# Side-chain chemistry at an antibody interface with a bacterial EthD domain-containing protein

The target is a bacterial EthD domain-containing protein: MYRLIVCYGHPDSRTAFDQYYHSTHRPLADKIPGVRQWHAGKCTTPDGSKPPYYLVAELVFDSKHAMEAGLASPEGQAAAADIDNFATGGVTMLITDDWTTADSRESR

The starting antibody Fv, numbered sequentially along each chain, is: VH: EVTLKESGPALVKPTQTLTLTCTFSGFGTLLNEGLYGWIRQPPGKALEWLANIDWNDDKYYNPSLKNRLTISKDTSKNQVVLTMTNMDPVDTATYYCARHDIFFQFVWGQGTMVTVSS VL: DIQMTQSPSSLSASVGDRVTITCLASEDIDNDLAWYQQKPGKAPKLLIYAADLLQSGVPSRFSGSGSGTDYTLTISSLQPEDFATYYCQQWDSSRYTFGGGTKVEIK

All structures and binding changes here come from computational prediction, not from measurement.

## The VH loops and the target surface from Met67 to Met93

The first step combines VH G28E and VH I102A, and the variant is predicted to bind far more weakly than the starting design. In that design, VH Gly28 only grazes target Asp84, while VH Ile102 in CDR-H3 rests against target Met67, Glu68 and Leu71. The mutant cannot be placed reliably, so its contacts are unknown. Alanine removes hydrophobic surface, and glutamate could bring a negative charge near Asp84, so either may be responsible. The starting design remains the current lead.

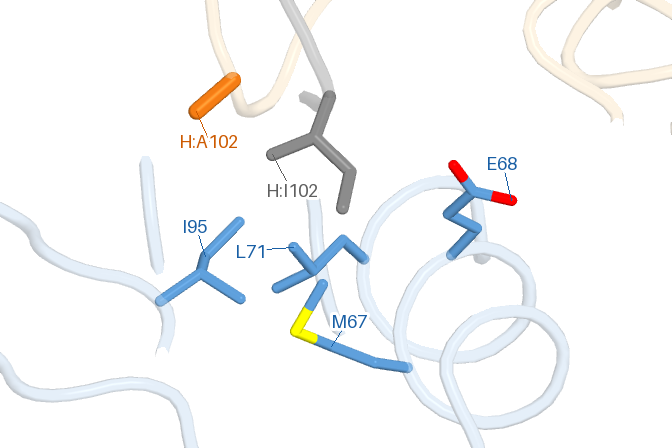
VH I102A is shown beside target Met67, Glu68 and Leu71, with the old side chain gray, the new one orange and target residues blue. Only one of the repeated predictions is pictured each time, with dashes for its possible hydrogen bonds; the description keeps to bonds found in a majority of the models.

Next comes VH E33M alone, in CDR-H1, which is predicted to bind far more tightly. The glutamate lies against target Met93, whereas the methionine reaches both Thr92 and Met93 on that strand. A flexible, nonpolar side chain probably suits this neighborhood because it avoids the cost of partly burying a charge. Elsewhere, VH Phe104 gains contact with target Gln77, and VH Leu30 leaves target Met93. This variant becomes the current lead.

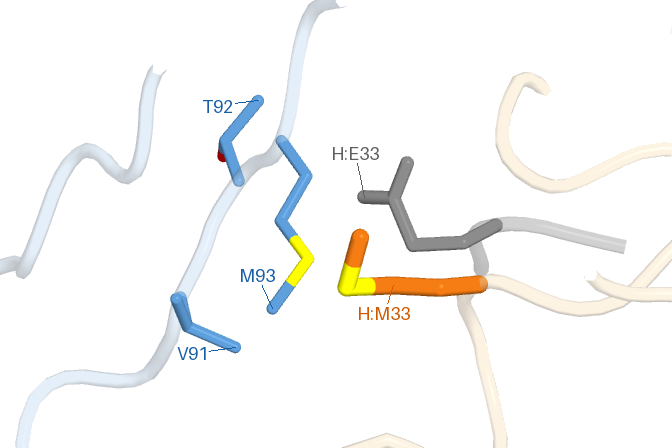
VH E33M is shown with target Val91, Thr92 and Met93.

With VH F104K and VH Q105W in CDR-H3, the antibody is predicted to bind more weakly than the current lead. VH Lys104 hydrogen-bonds to target Gln77 where the phenyl ring had packed, and VH Trp105 lies on target Glu68 where the glutamine had met target Ala72. An exposed hydrogen bond competes with water and may be a poor exchange for aromatic packing, although the two mutations cannot be separated here. Neither is kept.

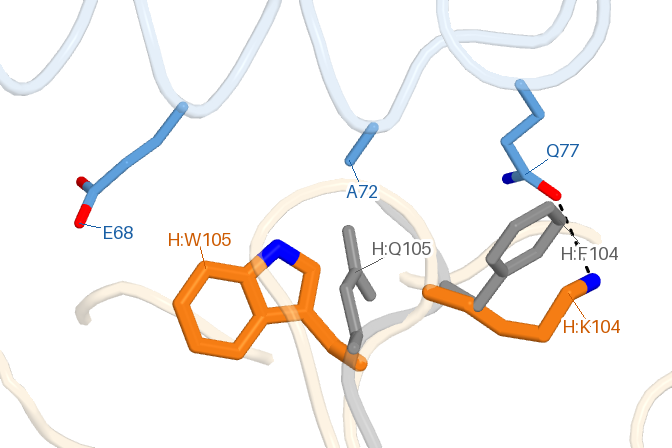
VH F104K and Q105W appear with target Glu68, Ala72 and Gln77.

Pairing VH F103M with VH F104Y gives a design predicted to bind far more weakly. VH Phe103 spans target Leu71, Ala80 and Met93 and makes a backbone hydrogen bond to target Gln77. Methionine preserves all of this except the contact with Met93. VH Tyr104 sits against target Glu68 instead of Gln77, and VH Ile102 and Gln105 each give up some packing. These modest chemical changes appear to reseat the loop, and both are dropped.

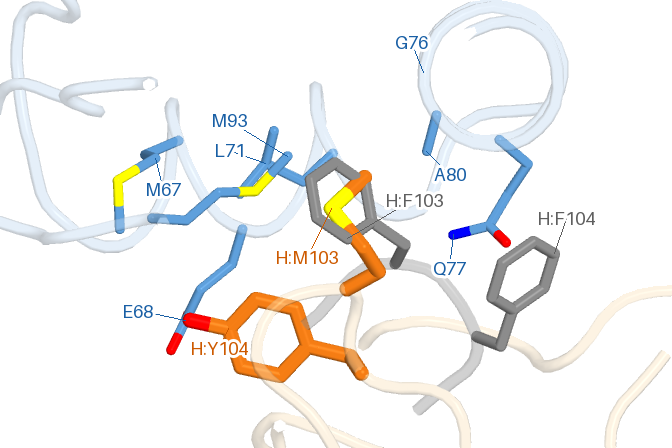
VH F103M and F104Y are shown among target Glu68, Leu71, Gln77, Ala80 and Met93.

The following step introduces VH F104W and VL Y96W, and the result is predicted to bind more tightly. VH Trp104 keeps the contact with target Gln77 and offers a broader aromatic face. VL position 96, in CDR-L3, has no consistent contact with the target before or after. New packing appears elsewhere: VH Leu30 on target Met93, VL Tyr49 on target Ala72 and VL Asp52 on target His65. The larger rings may help both domains settle, but neither mutation can take sole credit. Both enter the current lead.

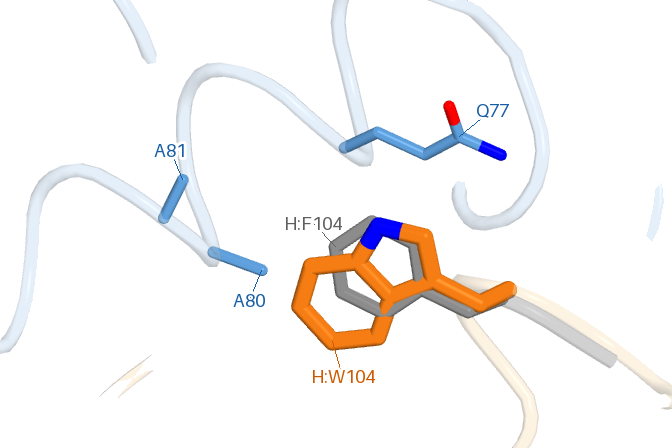
VH F104W is shown beside target Gln77, Ala80 and Ala81.

## The VL loops and CDR-H3 along the target helices

Two light-chain mutations, VL D30W and VL L53V, yield a variant predicted to bind far more weakly. In the current lead, VL Asp30 of CDR-L1 forms a salt bridge and a backbone hydrogen bond with target Lys64. VL Leu53 of CDR-L2 covers target His65, Glu68 and Ala69. No dependable structure emerges for the mutant complex, but tryptophan cannot form the salt bridge, and the shorter valine may cover less of the helix. The current lead is unchanged.

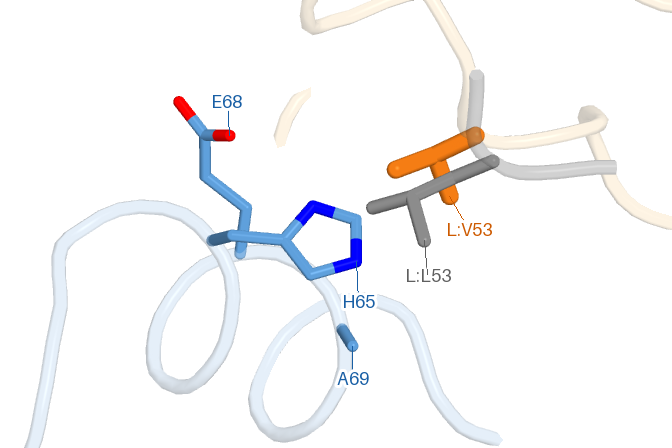
VL L53V appears with target His65, Glu68 and Ala69.

When VH F103Y is combined with VL A50N, the design is predicted to bind far more weakly. VH Tyr103 retains the phenylalanine's contacts and adds target Gly76, while VL Asn50 touches target Glu68 as the alanine did. Only the packing of VL Asp52 on target His65 is lost, so the contacts do not explain so large a drop. One possibility is that a hydroxyl or an amide is shielded from water without finding a partner. Both mutations are set aside.

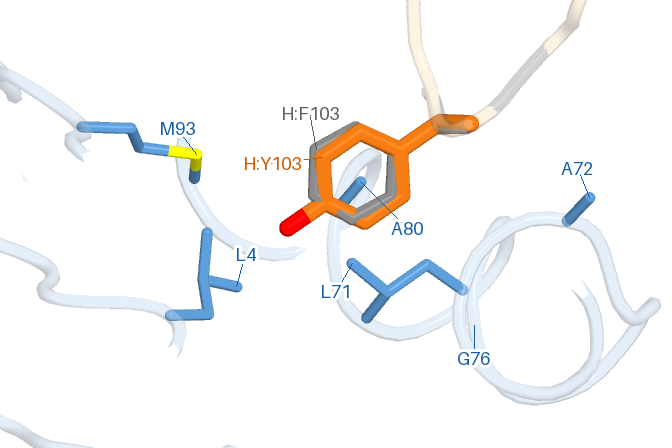
VH F103Y is shown among target Leu71, Gly76, Ala80 and Met93.

VH F103L together with VL D52Y is also predicted to bind far more weakly. Like methionine, VH Leu103 keeps target Leu71, Ala80 and the backbone bond to Gln77 but misses Met93. VL Tyr52 still lies against target His65, without the aspartate's hydrogen bond. Packing by VH Leu30, Trp104 and Gln105 is lost as well. Hydrophobicity alone may be insufficient at VH 103, though the missing VL hydrogen bond could also matter. Neither mutation is carried forward.

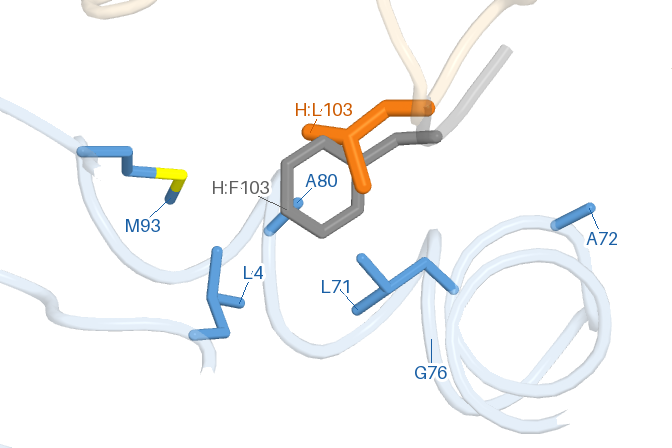
VH F103L is drawn with target Leu71, Ala80 and Met93.

The next variant carries VH I102F and VH Q105L and is predicted to bind far more weakly. VH Phe102 keeps target Leu71 but exchanges Met67 and Glu68 on the target helix for the strand residues Leu4, Met93 and Ile95. VH Leu105 merely brushes target Gln77, whereas the glutamine rested on target Ala72, and VH Trp104 loses its own contact with Gln77. The bulkier ring may reach new hydrophobic surface at the cost of displacing its neighbors. The current lead stands.

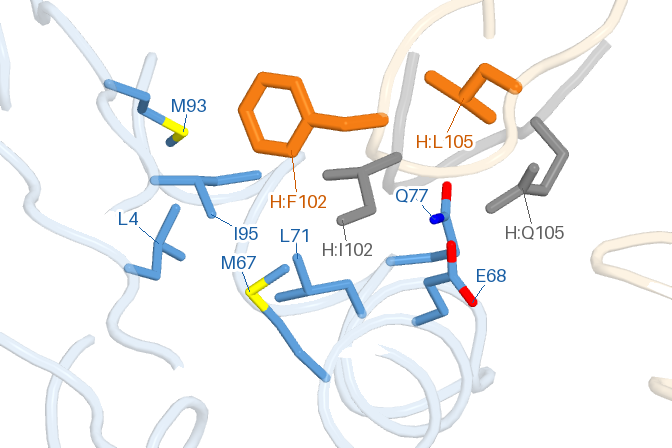
VH I102F and Q105L are shown with target Leu4, Leu71, Gln77, Met93 and Ile95.

## CDR-H1 and CDR-H3 around the target helix from Gln77 to Asp84

A step combining VH F27P and VL W91Y is predicted to bind more tightly. VH Phe27 has no stable contact with the target, but proline sits against target Ala81. VH Trp104 now reaches Ala81 too, and VH Gly28 gains a backbone hydrogen bond to target Asp84. In CDR-L3, VL Trp91 only skims target Glu68, and the tyrosine makes no lasting contact. Some packing by VH Leu30, VH Gln105 and VL Asp52 is lost. Proline restricts the backbone and may hold CDR-H1 in a shape that suits the helix, although its effect is not isolated. Both mutations join the current lead.

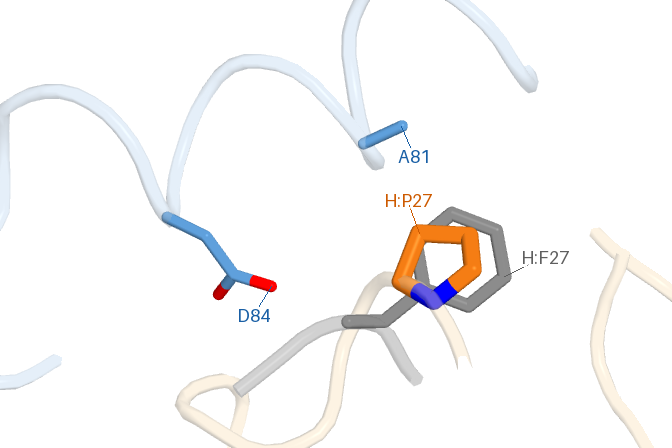
VH F27P is shown beside target Ala81 and Asp84.

With VH L30K and VH W104A, the antibody is predicted to bind far more weakly. VH Trp104 covers target Gln77, Ala80 and Ala81, whereas alanine scarcely reaches Gln77. VH Leu30 leans on target Asp84, but lysine hardly touches it and forms no salt bridge despite its opposite charge. VH Phe103 also loses its backbone bond to Gln77. New contacts between VH Asn32 and target Val91 apparently cannot make up for the loss of packing on the helix, and the pair is discarded.

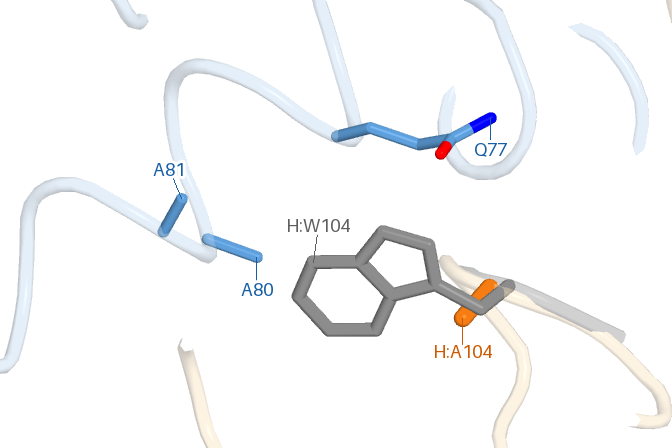
VH W104A appears with target Gln77, Ala80 and Ala81.

The single mutation VH F103T gives a design predicted to bind far more weakly. Threonine touches target Leu71 and Gln77 but loses Ala80, Met93 and the backbone hydrogen bond. Its neighbors rearrange, with VH Ile102 shifting from target Leu71 to Met93, and VH Trp104 from target Gln77 to Glu68 and Leu71. Here the effect belongs to one position. The phenyl ring probably anchors the loop by bridging the target's helices and strand, which a small polar side chain cannot do. VH Phe103 stays.

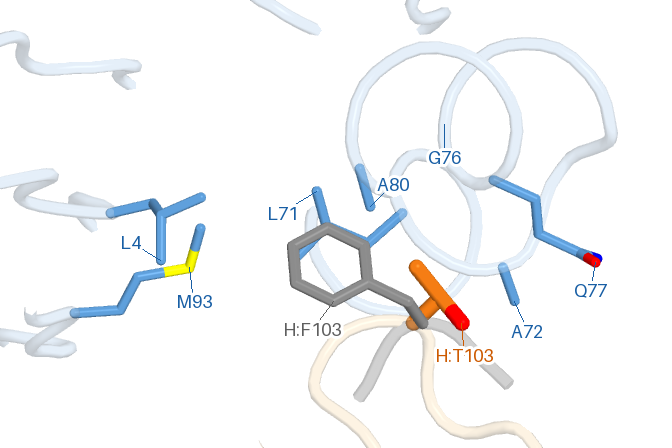
VH F103T is shown among target Leu71, Gln77, Ala80 and Met93.

After VH G28R and VH L30I, predicted binding is about the same. VH Arg28 keeps the hydrogen bond to target Asp84, as a backbone interaction can do when the side chain changes. VH Ile30 rests on target Ala80 instead of Asp84. VH Thr29 gains target Val91, while VH Trp104 loses target Ala81. The gains and losses seem to balance, and the current lead is retained.

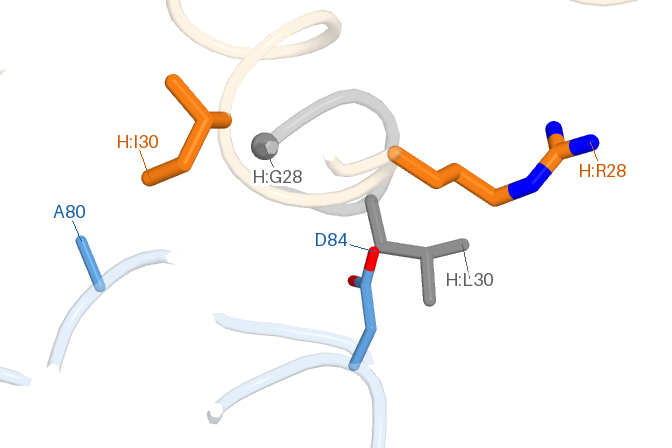
VH G28R and L30I are shown near target Ala80 and Asp84, with the old binder overlaid on the new pose.

Combining VH L31F with VH F103G produces a variant predicted to bind far more weakly. In the current lead, VH Leu31 lies against target Ile83 and Val91, and VH Phe103 against target Leu71, Ala80 and Met93. The mutant's position on the target is too uncertain to interpret. Glycine removes the ring and loosens the backbone, a likely cause given the result for VH F103T, though crowding by VH Phe31 cannot be excluded. Neither is adopted.

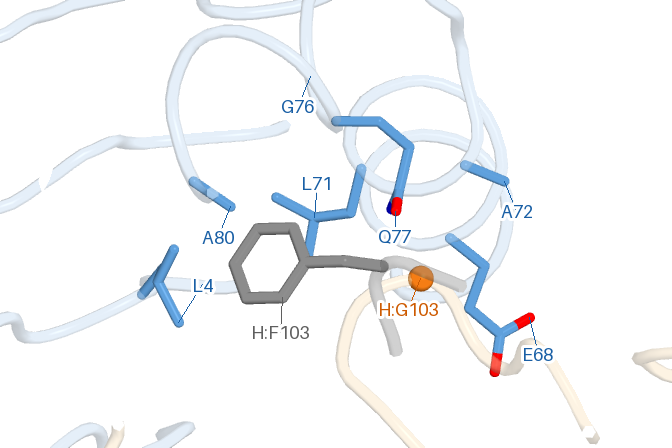
VH F103G is drawn with target Leu71, Gln77 and Ala80.

On its own, VH Q105L leaves predicted binding essentially unchanged. Leucine settles on target Ala72, which the glutamine only grazes in this lead, and VH Asn32 gains a hydrogen bond to the backbone of target Val91. Added contacts therefore need not improve a design. The result also points to VH I102F as the likelier cause of the earlier drop with VH Q105L, although that step used a different lead. VH Gln105 is retained.

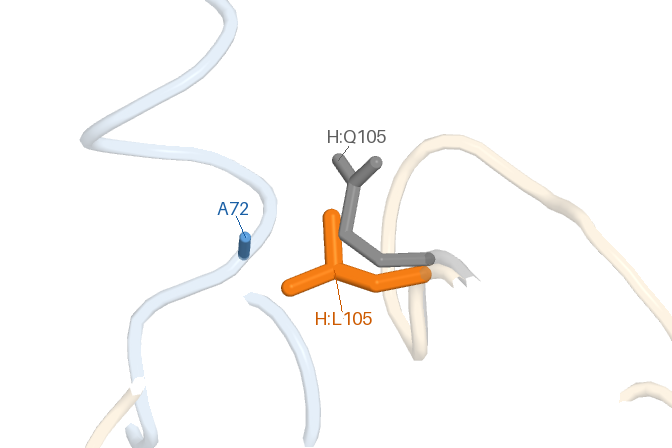
VH Q105L is shown beside target Ala72.

The variant with VH L30H and VH L31I is predicted to bind about as tightly as the current lead. VH His30 takes over the leucine's contact with target Asp84, and VH Ile31 keeps target Ile83 and Val91 while adding Met93. VH Asn32 gains hydrogen bonds to target Val91 and Thr92, but VH Gly28 loses its bond to Asp84. This stretch seems to tolerate side chains of similar size that preserve its packing. The current lead stays in place.

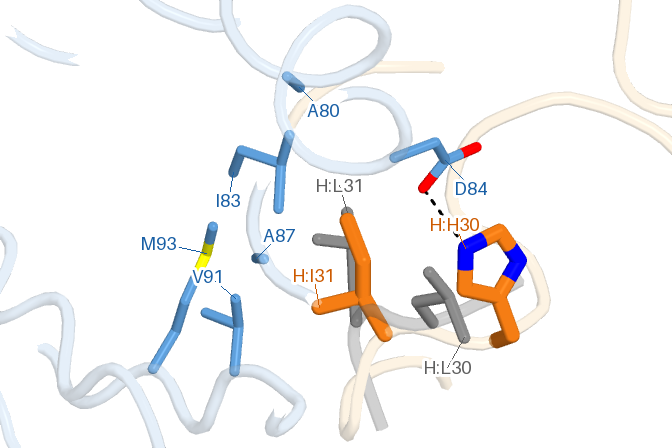
VH L30H and L31I appear with target Ile83, Asp84, Val91 and Met93.

Introducing VH T29P and VH F103P gives an antibody predicted to bind far more weakly. VH Thr29 has only a glancing contact with target Asp84 in the current lead, whereas VH Phe103 supplies both hydrophobic packing and a backbone hydrogen bond. The mutant has no trustworthy modelled arrangement. Proline lacks an aromatic ring and a backbone NH, so it plausibly disrupts the VH 103 site, and it may also distort CDR-H1. Both mutations are left out.

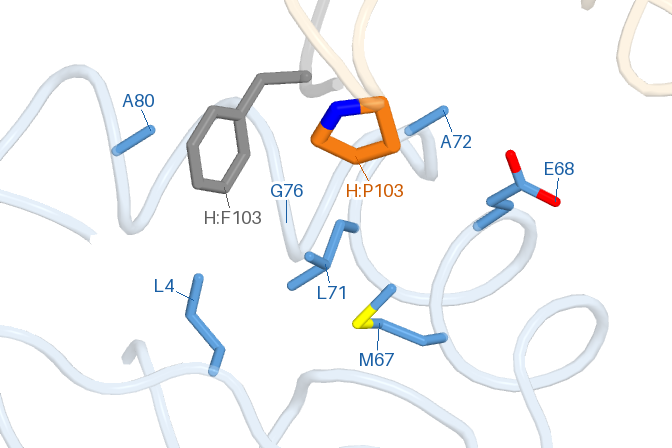
VH F103P is shown near target Leu71, Gly76 and Ala80, with the variant overlaid on the earlier design's pose.

## The interface as a whole

The best design in the series carries VH F27P, E33M and F104W with VL W91Y and Y96W. It is predicted to bind far more tightly than the starting design, and its interface is modelled with confidence.

Its sequence is: VH: EVTLKESGPALVKPTQTLTLTCTFSGPGTLLNMGLYGWIRQPPGKALEWLANIDWNDDKYYNPSLKNRLTISKDTSKNQVVLTMTNMDPVDTATYYCARHDIFWQFVWGQGTMVTVSS VL: DIQMTQSPSSLSASVGDRVTITCLASEDIDNDLAWYQQKPGKAPKLLIYAADLLQSGVPSRFSGSGSGTDYTLTISSLQPEDFATYYCQQYDSSRWTFGGGTKVEIK

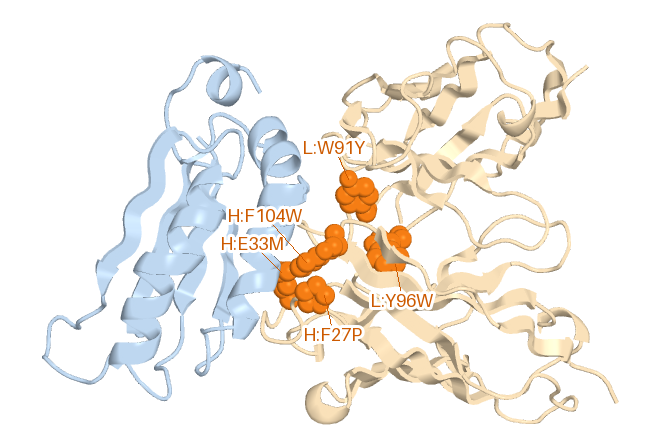
The whole complex is shown with the target pale blue, the binder pale orange and the side chains that differ from the start as orange spheres.

The predictions favor an aromatic center in CDR-H3. VH Phe103 spans target Leu71, Ala80 and Met93, while VH Trp104 covers target Gln77, Ala80 and Ala81. Beside them, the medium-sized VH Ile102 meets Leu71. Every variant that replaces Phe103 is predicted to bind far more weakly, although only threonine is tested alone.

In CDR-H1, methionine over glutamate at VH 33 is the clearest single predicted gain, even though Met33 is not among the best design's steady contacts. The predictions also favor VH Pro27 against target Ala81, tested only alongside VL Tyr91. An aliphatic side chain at VH 31 suits target Ile83 and Val91, and VH 28, 30 and 105 allow some variation.

On the light chain, the favored design keeps the acidic VL Asp30 and Asp32 paired with target Lys64, and VL Asp52 hydrogen-bonded to target His65. VL Leu53 and the framework residue VL Tyr49 pack along the same helix.

With the caution that most mutations come in pairs, the predictions argue against replacing VH Phe103, making VH 102 much smaller or larger, putting a small or charged residue at VH 104, or giving up the VL contacts around target Lys64 and His65.